Side Chain Choices in a Minibinder for an ArsR Family Regulator

The target is a transcriptional regulator of the ArsR family, from Micrococcales. The site is mostly helical, with a rim of strand and loop, and mixes small nonpolar patches with histidines and positively charged side chains.

Target sequence: MSEEALADERDADAKALASTLRLRIIRLVKDTPLTNQQMADALGVPPATLLHHVRLLVERGFLESLPVRRGARGSRERPYLSTGKSWRSPSAPGTTRTMVQTFLDEFALAGGEAAMMTRLGVRLTPEHRDELRRRLNSLFQEYADRDDDVDGEPLSLFFAMHADVSRARAEASSRGAGSQLPP

The starting minibinder, 93 residues long: MTLKELMLEEAKKHGFTEKQALAIAEEMVAFFEEMVAEGDKPTKEDFEQFQEYLDAVLEDGLDEELEDIDVEDARELIESIKEQYEEVLEEEQ

Modelled complex:
Amino acid sequence: MSEEALADERDADAKALASTLRLRIIRLVKDTPLTNQQMADALGVPPATLLHHVRLLVERGFLESLPVRRGARGSRERPYLSTGKSWRSPSAPGTTRTMVQTFLDEFALAGGEAAMMTRLGVRLTPEHRDELRRRLNSLFQEYADRDDDVDGEPLSLFFAMHADVSRARAEASSRGAGSQLPP
Amino acid sequence: MTLKELMLEEAKKHGFTEKQALAIAEEMVAFFEEMVAEGDKPTKEDFEQFQEYLDAVLEDGLDEELEDIDVEDARELIESIKEQYEEVLEEEQ
């Protein structure tokens, strides 16, 4: 696959993930397959509107459609399940704001209550930052892959590591005022 | 006359290009695929569902084949098809 073709695929994936509704769909069917109607009911969206989003996510490989089955009344039912691709995909420009907004929307639905809330400032060399990122990704992956807590409660986690712009600016101003500190 | 053929004819009458007409027709075929495969025929309600689906596709704006299509023009097309398709069904009984 050429470099240009890989960039086109990443761009299409990023566009598919640049929707709070589509991020919610992916999460909703993480463990339990649901039909389009069931997802529409859970999300409060008209089924035909939701179907567009579901089909886009299947096309991009974020969802898979499962074999059609017969419901209790003999109707055809097509369940969908997340593939895990969104978790494995690198963050793309333009999806970060959507991820933050999706967290805010879902946190509000939870009544603003959290099982855990952490606010932490750190100072790390590039080597230790990369070590922290690697260790956190490993920890998150371990629990994301867990599939044996069949009676467990579904939980949503959100984490972001970003530059501390305010501290960086303050330190740069301090260096300009006659004090020298490393970056 | 098949539903796809009806869509293509009506789309041209409504001023869509051949490329646009084919793109809309392919969306409609895909939307009704399982129903038609089982031998069922779309109802008026099913066309209303397709119209809502197509509205979402056009508003999202990610399909290059459909990017130049006005939502209101597409709504008029689907309404026309809905009316004509019901007449075809009644005549086939």
């Amino acid at each position: 696959m050429s470099e240009e073709a890989l960039a086109d695929e990443r761009d299409a994936d990023a566009k598919a993930l640049a929707s709070t509704l589509r991020l919610r769909i992916i999460r909703l069917v993480k463990d339990t397959p649901l039909t389009n109607q069931q997802m529409a009911d859970a999300l409060g969206v008209p089924p035909a509107t939701l179907l567009h989003h579901v089909r886009l996510l299947v096309e991009r490989g974020f969802l898979e459609s499962l074999p059609v089955r017969r419901g209790a009344r003999g109707s055809r039912e097509r369940p969908y399940l997340s593939t895990g691709k969104s978790w494995r995909s690198p963050s793309a420009p333009g999806t970060t704001r959507t991820m933050v907004q999706t967290f805010l929307d879902e946190f509000a639905l939870a009544g603003g209550e959290a099982a855990m809330m952490t606010r932490l400032g750190v100072r790390l060399t590039p080597e230790h930052r990369d070590e922290l990122r690697r260790r956190l990704n490993s920890l998150f992956q371990e629990y994301a892959d867990r599939d044996d807590d069949v009676d467990g409660e579904p939980l949503s986690l959100f984490f972001a590591m970003h530059a501390d712009v305010s501290r960086a600016r303050a330190e740069a101003s301090s260096r300009g005022a006659g004090s020298q500190l490393p970056p | 006359m098949t539903l796809k053929e009806l869509m293509l004819e009506e789309a041209k009458k409504h001023g869509f290009t051949e490329k646009q007409a084919l793109a809309i027709a392919e969306e409609m075929v895909a939307f009704f695929e399982e129903m038609v495969a089982e031998g069922d025929k779309p109802t008026k309600e099913d066309f209303e569902q397709f119209q809502e689906y197509l509205d979402a596709v056009l508003e999202d704006g990610l399909d290059e084949e459909l990017e130049d299509i006005d939502v209101e023009d597409a709504r008029e097309l689907i309404e026309s098809i809905k009316e004509q398709y019901e007449e075809v069904l009644e005549e086939e009984q």

The binder's third helix lies against target residues Ala48, Thr49, Leu51, His52 and Arg55 and reaches toward Arg22, while its second helix approaches the target's Leu51 and Arg78. All structures and effects here come from computation, and none from experiment. A script picks the replacements, and each trial is compared with the best design so far, the current lead.

What happens when Leu8Val and Val57Ile are made together? Binder Leu8, in the first helix, has no lasting contact with the target, while Val57, in the third, rests against target His52. The pair comes out ahead in the prediction, and both replacements are kept. Val8 stays off the interface and Ile57 still meets the histidine. Isoleucine's extra carbon may improve the fit, but the two effects cannot be separated.

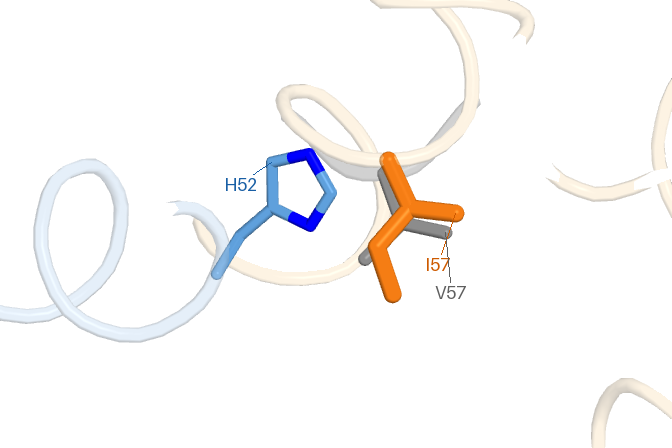
Val57Ile beside target His52, with the old side chain in gray, the new one in orange and the target in blue. Here and below, any dashes link polar atoms that lie close in one sampled model; the description keeps to bonds found in a majority of the models.

How does the binder respond to Ala56Val with Leu62Pro? Its Ala56, in the third helix, sits against target Thr49 and His52, and Leu62, in the following loop, touches target Lys15. The variant ranks far worse and is dropped. No reliable bound arrangement emerges. Valine may crowd the interface or proline may distort the loop, and either could be responsible.

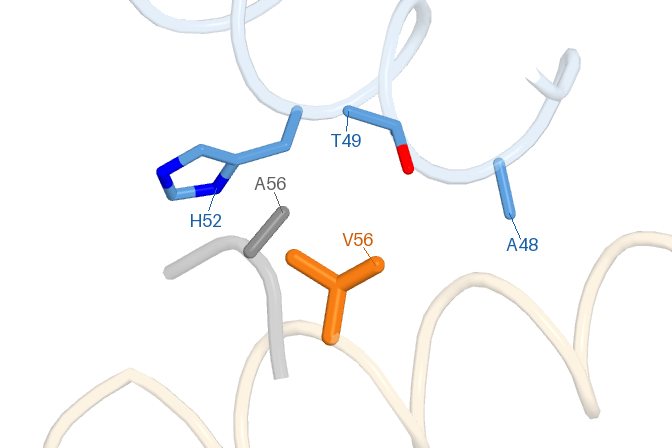
Ala56Val with target Ala48, Thr49 and His52.

Does it matter if Ile57Leu swaps one isomer for another against target His52? The predicted effect is negative, so Ile57 stays. Leucine still touches the histidine, but binder Tyr53 loses a hydrogen bond to target Arg55. The branching at position 57 may help set the position of this tyrosine, one helical turn away.

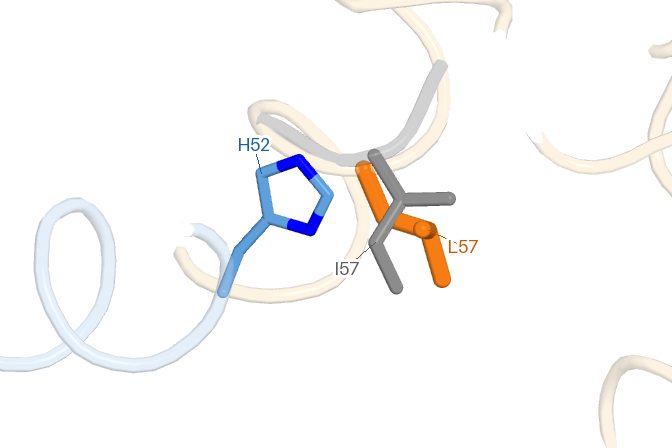
Ile57Leu next to target His52.

What about Leu62Phe, which puts an aromatic ring where the binder's leucine meets target Lys15? The ranking is essentially unchanged, and the current lead keeps Leu62. The ring lies against target Lys15, Ala16 and Leu56, and binder residues 61 and 62 form backbone hydrogen bonds with that lysine. Why these added contacts bring no advantage is unclear.

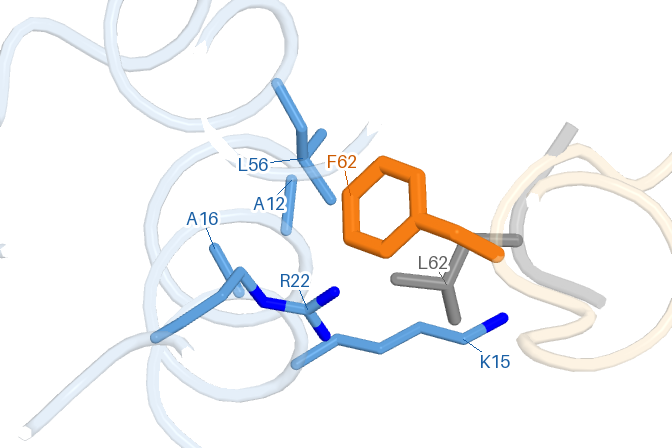
Leu62Phe among target Ala12, Lys15, Ala16, Arg22 and Leu56.

What follows from Ala56Asn, which offers a polar amide where a methyl group meets target Thr49 and His52? It is computed to be strongly unfavorable, and alanine remains. The binder can no longer be placed on the target with confidence. Asparagine could hydrogen bond to such neighbors in principle, but it probably lacks the room to do so.

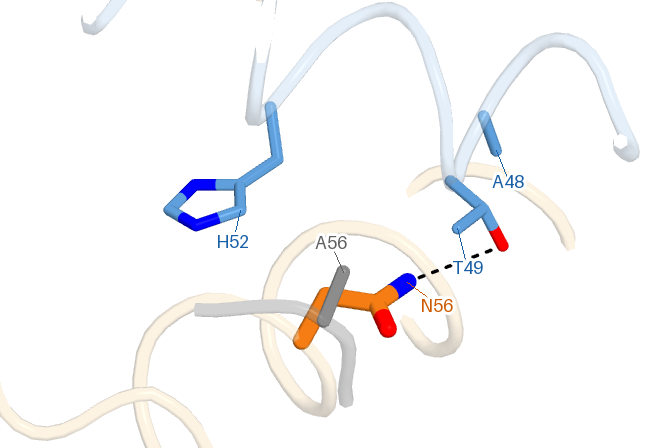
Ala56Asn facing target Ala48, Thr49 and His52.

How does Glu52Ile fare? In the current lead, this third-helix glutamate only grazes target Pro46, Ala48 and Thr49. The replacement ranks better and is carried forward. Ile52 settles against target Ala48 and Thr49, although binder Gln49 loses its contact with that alanine. Both target residues offer methyl groups, which likely suit a hydrocarbon better than a carboxylate that is costly to take out of water.

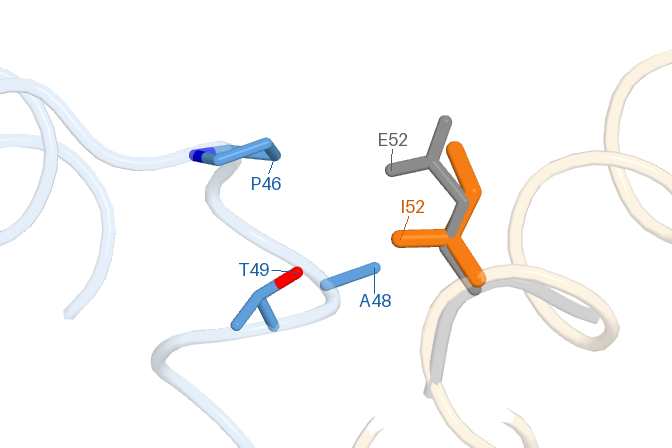
Glu52Ile with target Pro46, Ala48 and Thr49.

What does an extra methylene do in Asp60Glu? Binder Asp60, late in the third helix, forms a salt bridge with target Arg22 and both hydrogen bonds to and rests against target His52. Glutamate comes out behind in the prediction and is set aside. It keeps the salt bridge and hydrogen bond but loses the packing, which suggests that the shorter acid fits more snugly.

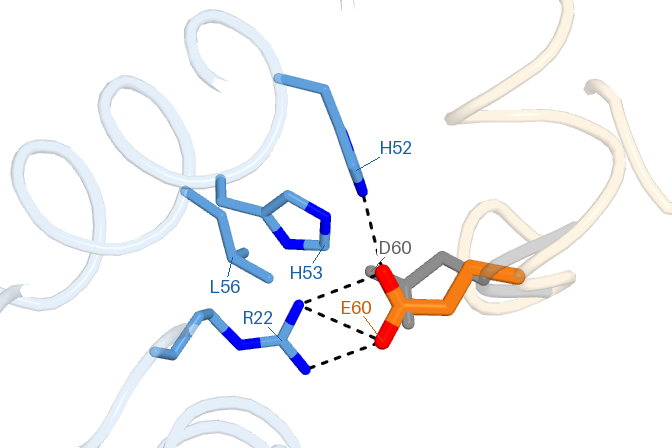
Asp60Glu near target Arg22, His52, His53 and Leu56.

What should we expect of Ala37Pro, in the loop after the binder's second helix, where alanine makes no persistent target contact? The predicted effect is positive, and Pro37 joins the current lead. Proline also stays clear of the target, but nearby contacts shift. Binder Phe31 now reaches target Ala48, and binder Glu34 lies against target Leu51 and hydrogen bonds to Tyr80, while binder Ala30 gives up a backbone hydrogen bond to target Arg55. Proline restricts the backbone, so it may help seat the second helix by stiffening the loop.

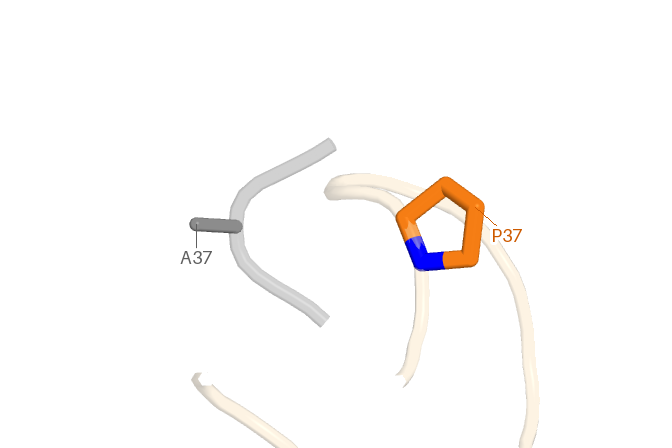
Ala37Pro, with the old binder laid onto the new pose and no target residue near enough to draw.

And how does proline behave in Ala56Pro, replacing the alanine against target Thr49 and His52? This variant falls far behind in the prediction and is discarded. Pro56 touches only the histidine, and binder Asp60 loses its hold on target Arg22 and His52. Lacking a backbone amide hydrogen, proline probably disturbs the helix and displaces the aspartate on the next turn.

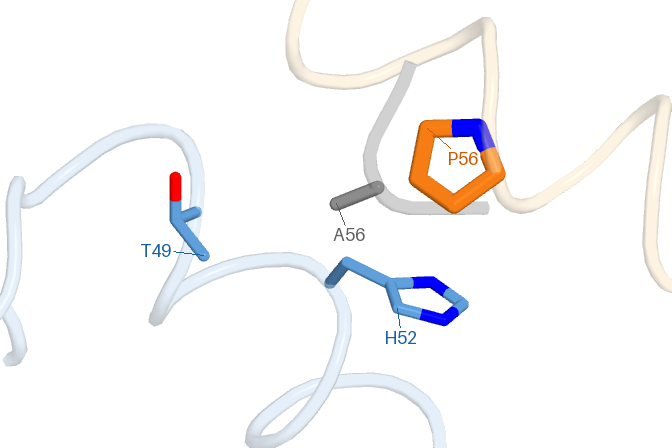
Ala56Pro against target Thr49 and His52.

What comes of Phe16Tyr, which adds a hydroxyl to a binder loop residue with no regular target contact? The design ranks about the same, and Phe16 is retained. Tyrosine does not engage the target either, so this conservative change presumably leaves the interface alone.

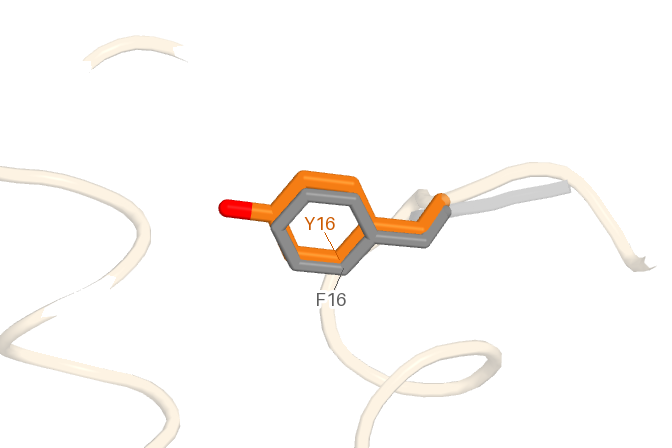
Phe16Tyr, with no target residue close enough to be shown.

Where does Glu34Ser leave the design? This second-helix glutamate touches target Leu51 and Tyr80, hydrogen bonds to that tyrosine and forms a salt bridge with target Arg78. The prediction hardly moves, and Glu34 stays. Serine keeps only the contact with target Leu51. The lost polar interactions may be worth little on balance, perhaps because water competes for them.

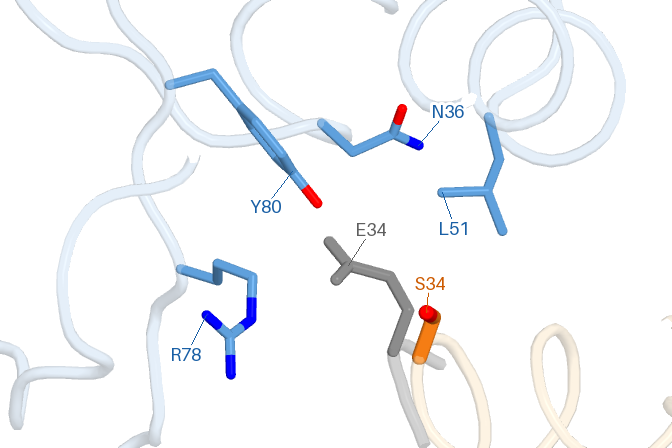
Glu34Ser with target Asn36, Leu51, Arg78 and Tyr80.

What if Asp60Lys reverses the charge of the binder residue that engages target Arg22 and His52? The computed effect is strongly negative, and the replacement is rejected. There is no trustworthy model of the complex to inspect. A likely cause is that the long, positive lysine trades attraction to the arginine for repulsion.

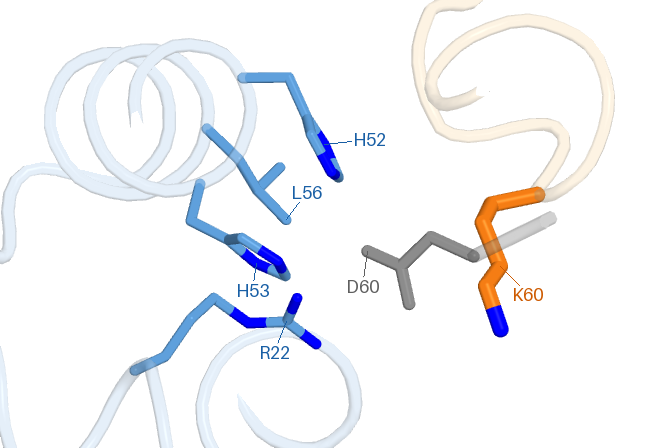
Asp60Lys beside target Arg22, His52, His53 and Leu56.

How about Glu34Gln, which keeps the shape but removes the charge of the side chain meeting target Leu51, Arg78 and Tyr80? It ranks level with the current lead, which is left as it is. Glutamine touches the leucine and hydrogen bonds to the arginine and tyrosine. Together with the serine result, this suggests that the salt bridge here is dispensable.

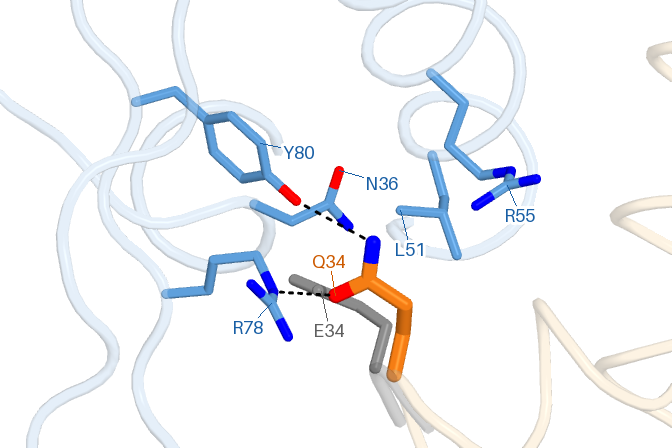
Glu34Gln among target Asn36, Leu51, Arg55, Arg78 and Tyr80.

What is the effect of Ala56Ile, a larger hydrocarbon in place of the methyl against target Thr49 and His52? It ranks much worse and is not adopted. Isoleucine touches both residues, but binder Ile52 parts from target Ala48, and binder Tyr53 loses its packing against target Ala48 and Arg55. The extra bulk seems to wedge the helices apart, which would also fit the valine and asparagine results.

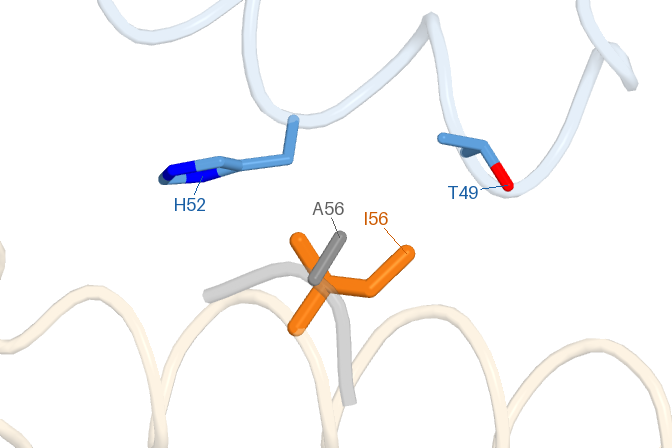
Ala56Ile next to target Thr49 and His52.

How do Tyr53Ile and Asp60Ser perform together? Binder Tyr53 spans target Ala48, Leu51, His52 and Arg55, hydrogen bonding to the last, while binder Asp60 holds target Arg22 and His52. The combination is computed to be highly unfavorable, and neither replacement is kept. No dependable placement of the binder is found. Losing the broad ring, the negative charge or both could account for this.

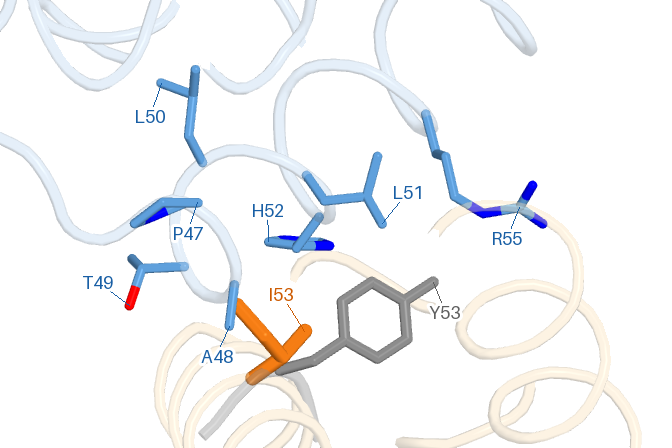
Tyr53Ile, with the variant laid onto the earlier design's pose, near target Ala48, Leu51, His52 and Arg55.

What results from pairing Ala56Ser with Asp60Phe? The binder's alanine contacts target Thr49 and His52, and its aspartate contacts target Arg22 and His52. The pair comes out far behind in the prediction, leaving the current lead in place. Ser56 hydrogen bonds to target His52 and Phe60 leans on target His52 and His53, but the salt bridge is gone and binder Tyr53 no longer packs against target Arg55. The missing acid is a plausible cause, though serine may share the blame.

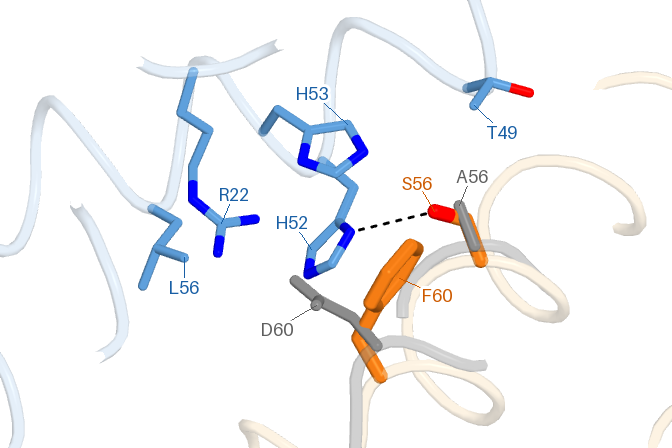
Asp60Phe and Ala56Ser with target Arg22, Thr49, His52, His53 and Leu56.

What does Met35Glu do, placing an acid where a second-helix methionine lies against target Pro47 and Leu51? The design ranks worse, so methionine stays. Glu35 merely brushes the leucine. Binder Ile52 regains a contact with target Thr49, but binder Phe31 loses target Ala48, and binder Glu34 loses its packing with target Leu51 and its hydrogen bond to Tyr80. A charge on this nonpolar patch probably unseats the second helix.

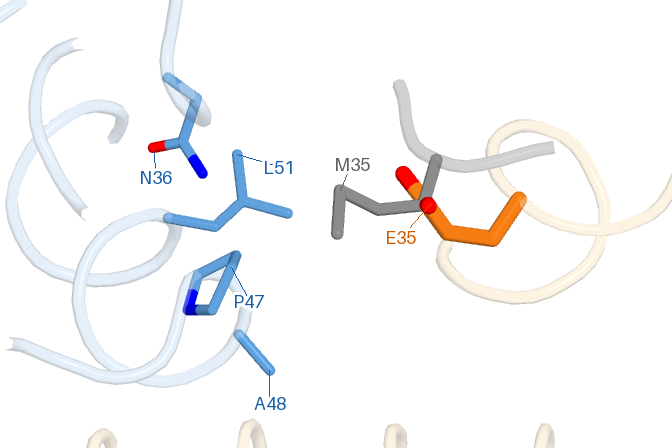
Met35Glu near target Asn36, Pro47, Ala48 and Leu51.

The best design overall carries Leu8Val, Ala37Pro, Glu52Ile and Val57Ile. It ranks far better than the start, and its interface is predicted with confidence.

Final sequence: MTLKELMVEEAKKHGFTEKQALAIAEEMVAFFEEMVPEGDKPTKEDFEQFQIYLDAILEDGLDEELEDIDVEDARELIESIKEQYEEVLEEEQ

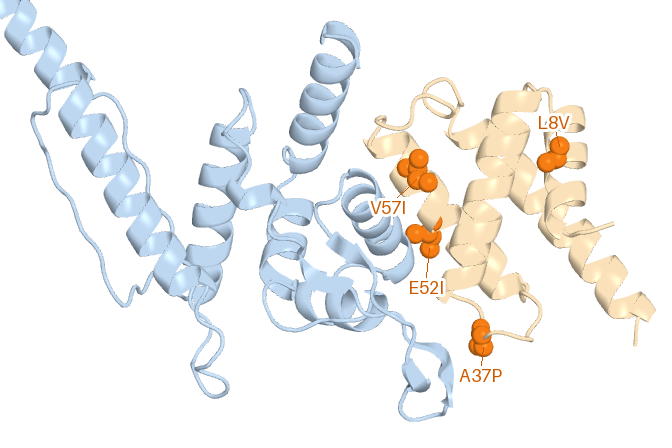
The whole final complex, with the target in pale blue, the binder in pale orange and the side chains that differ from the start as orange spheres.

What, then, does this target want from a binder? The predictions favor a helix fitted closely around target His52. On the binder, that means a small alanine at 56, isoleucine in preference to leucine at 57, and a short acid at 60 to pair with target Arg22. Binder Tyr53 spreads its ring across the middle of the site, although its contribution is never tested alone. Nonpolar side chains are favored at binder positions 52 and 35, over the target's Pro47, Ala48 and Leu51, and proline is favored in the binder's loop at 37. Binder positions 16, 34 and 62 tolerate the single replacements tried, without clear gain.

The predictions argue against bulk or proline at binder position 56, a longer or positive side chain at 60, and acids at 35 or 52, where the binder faces nonpolar surface.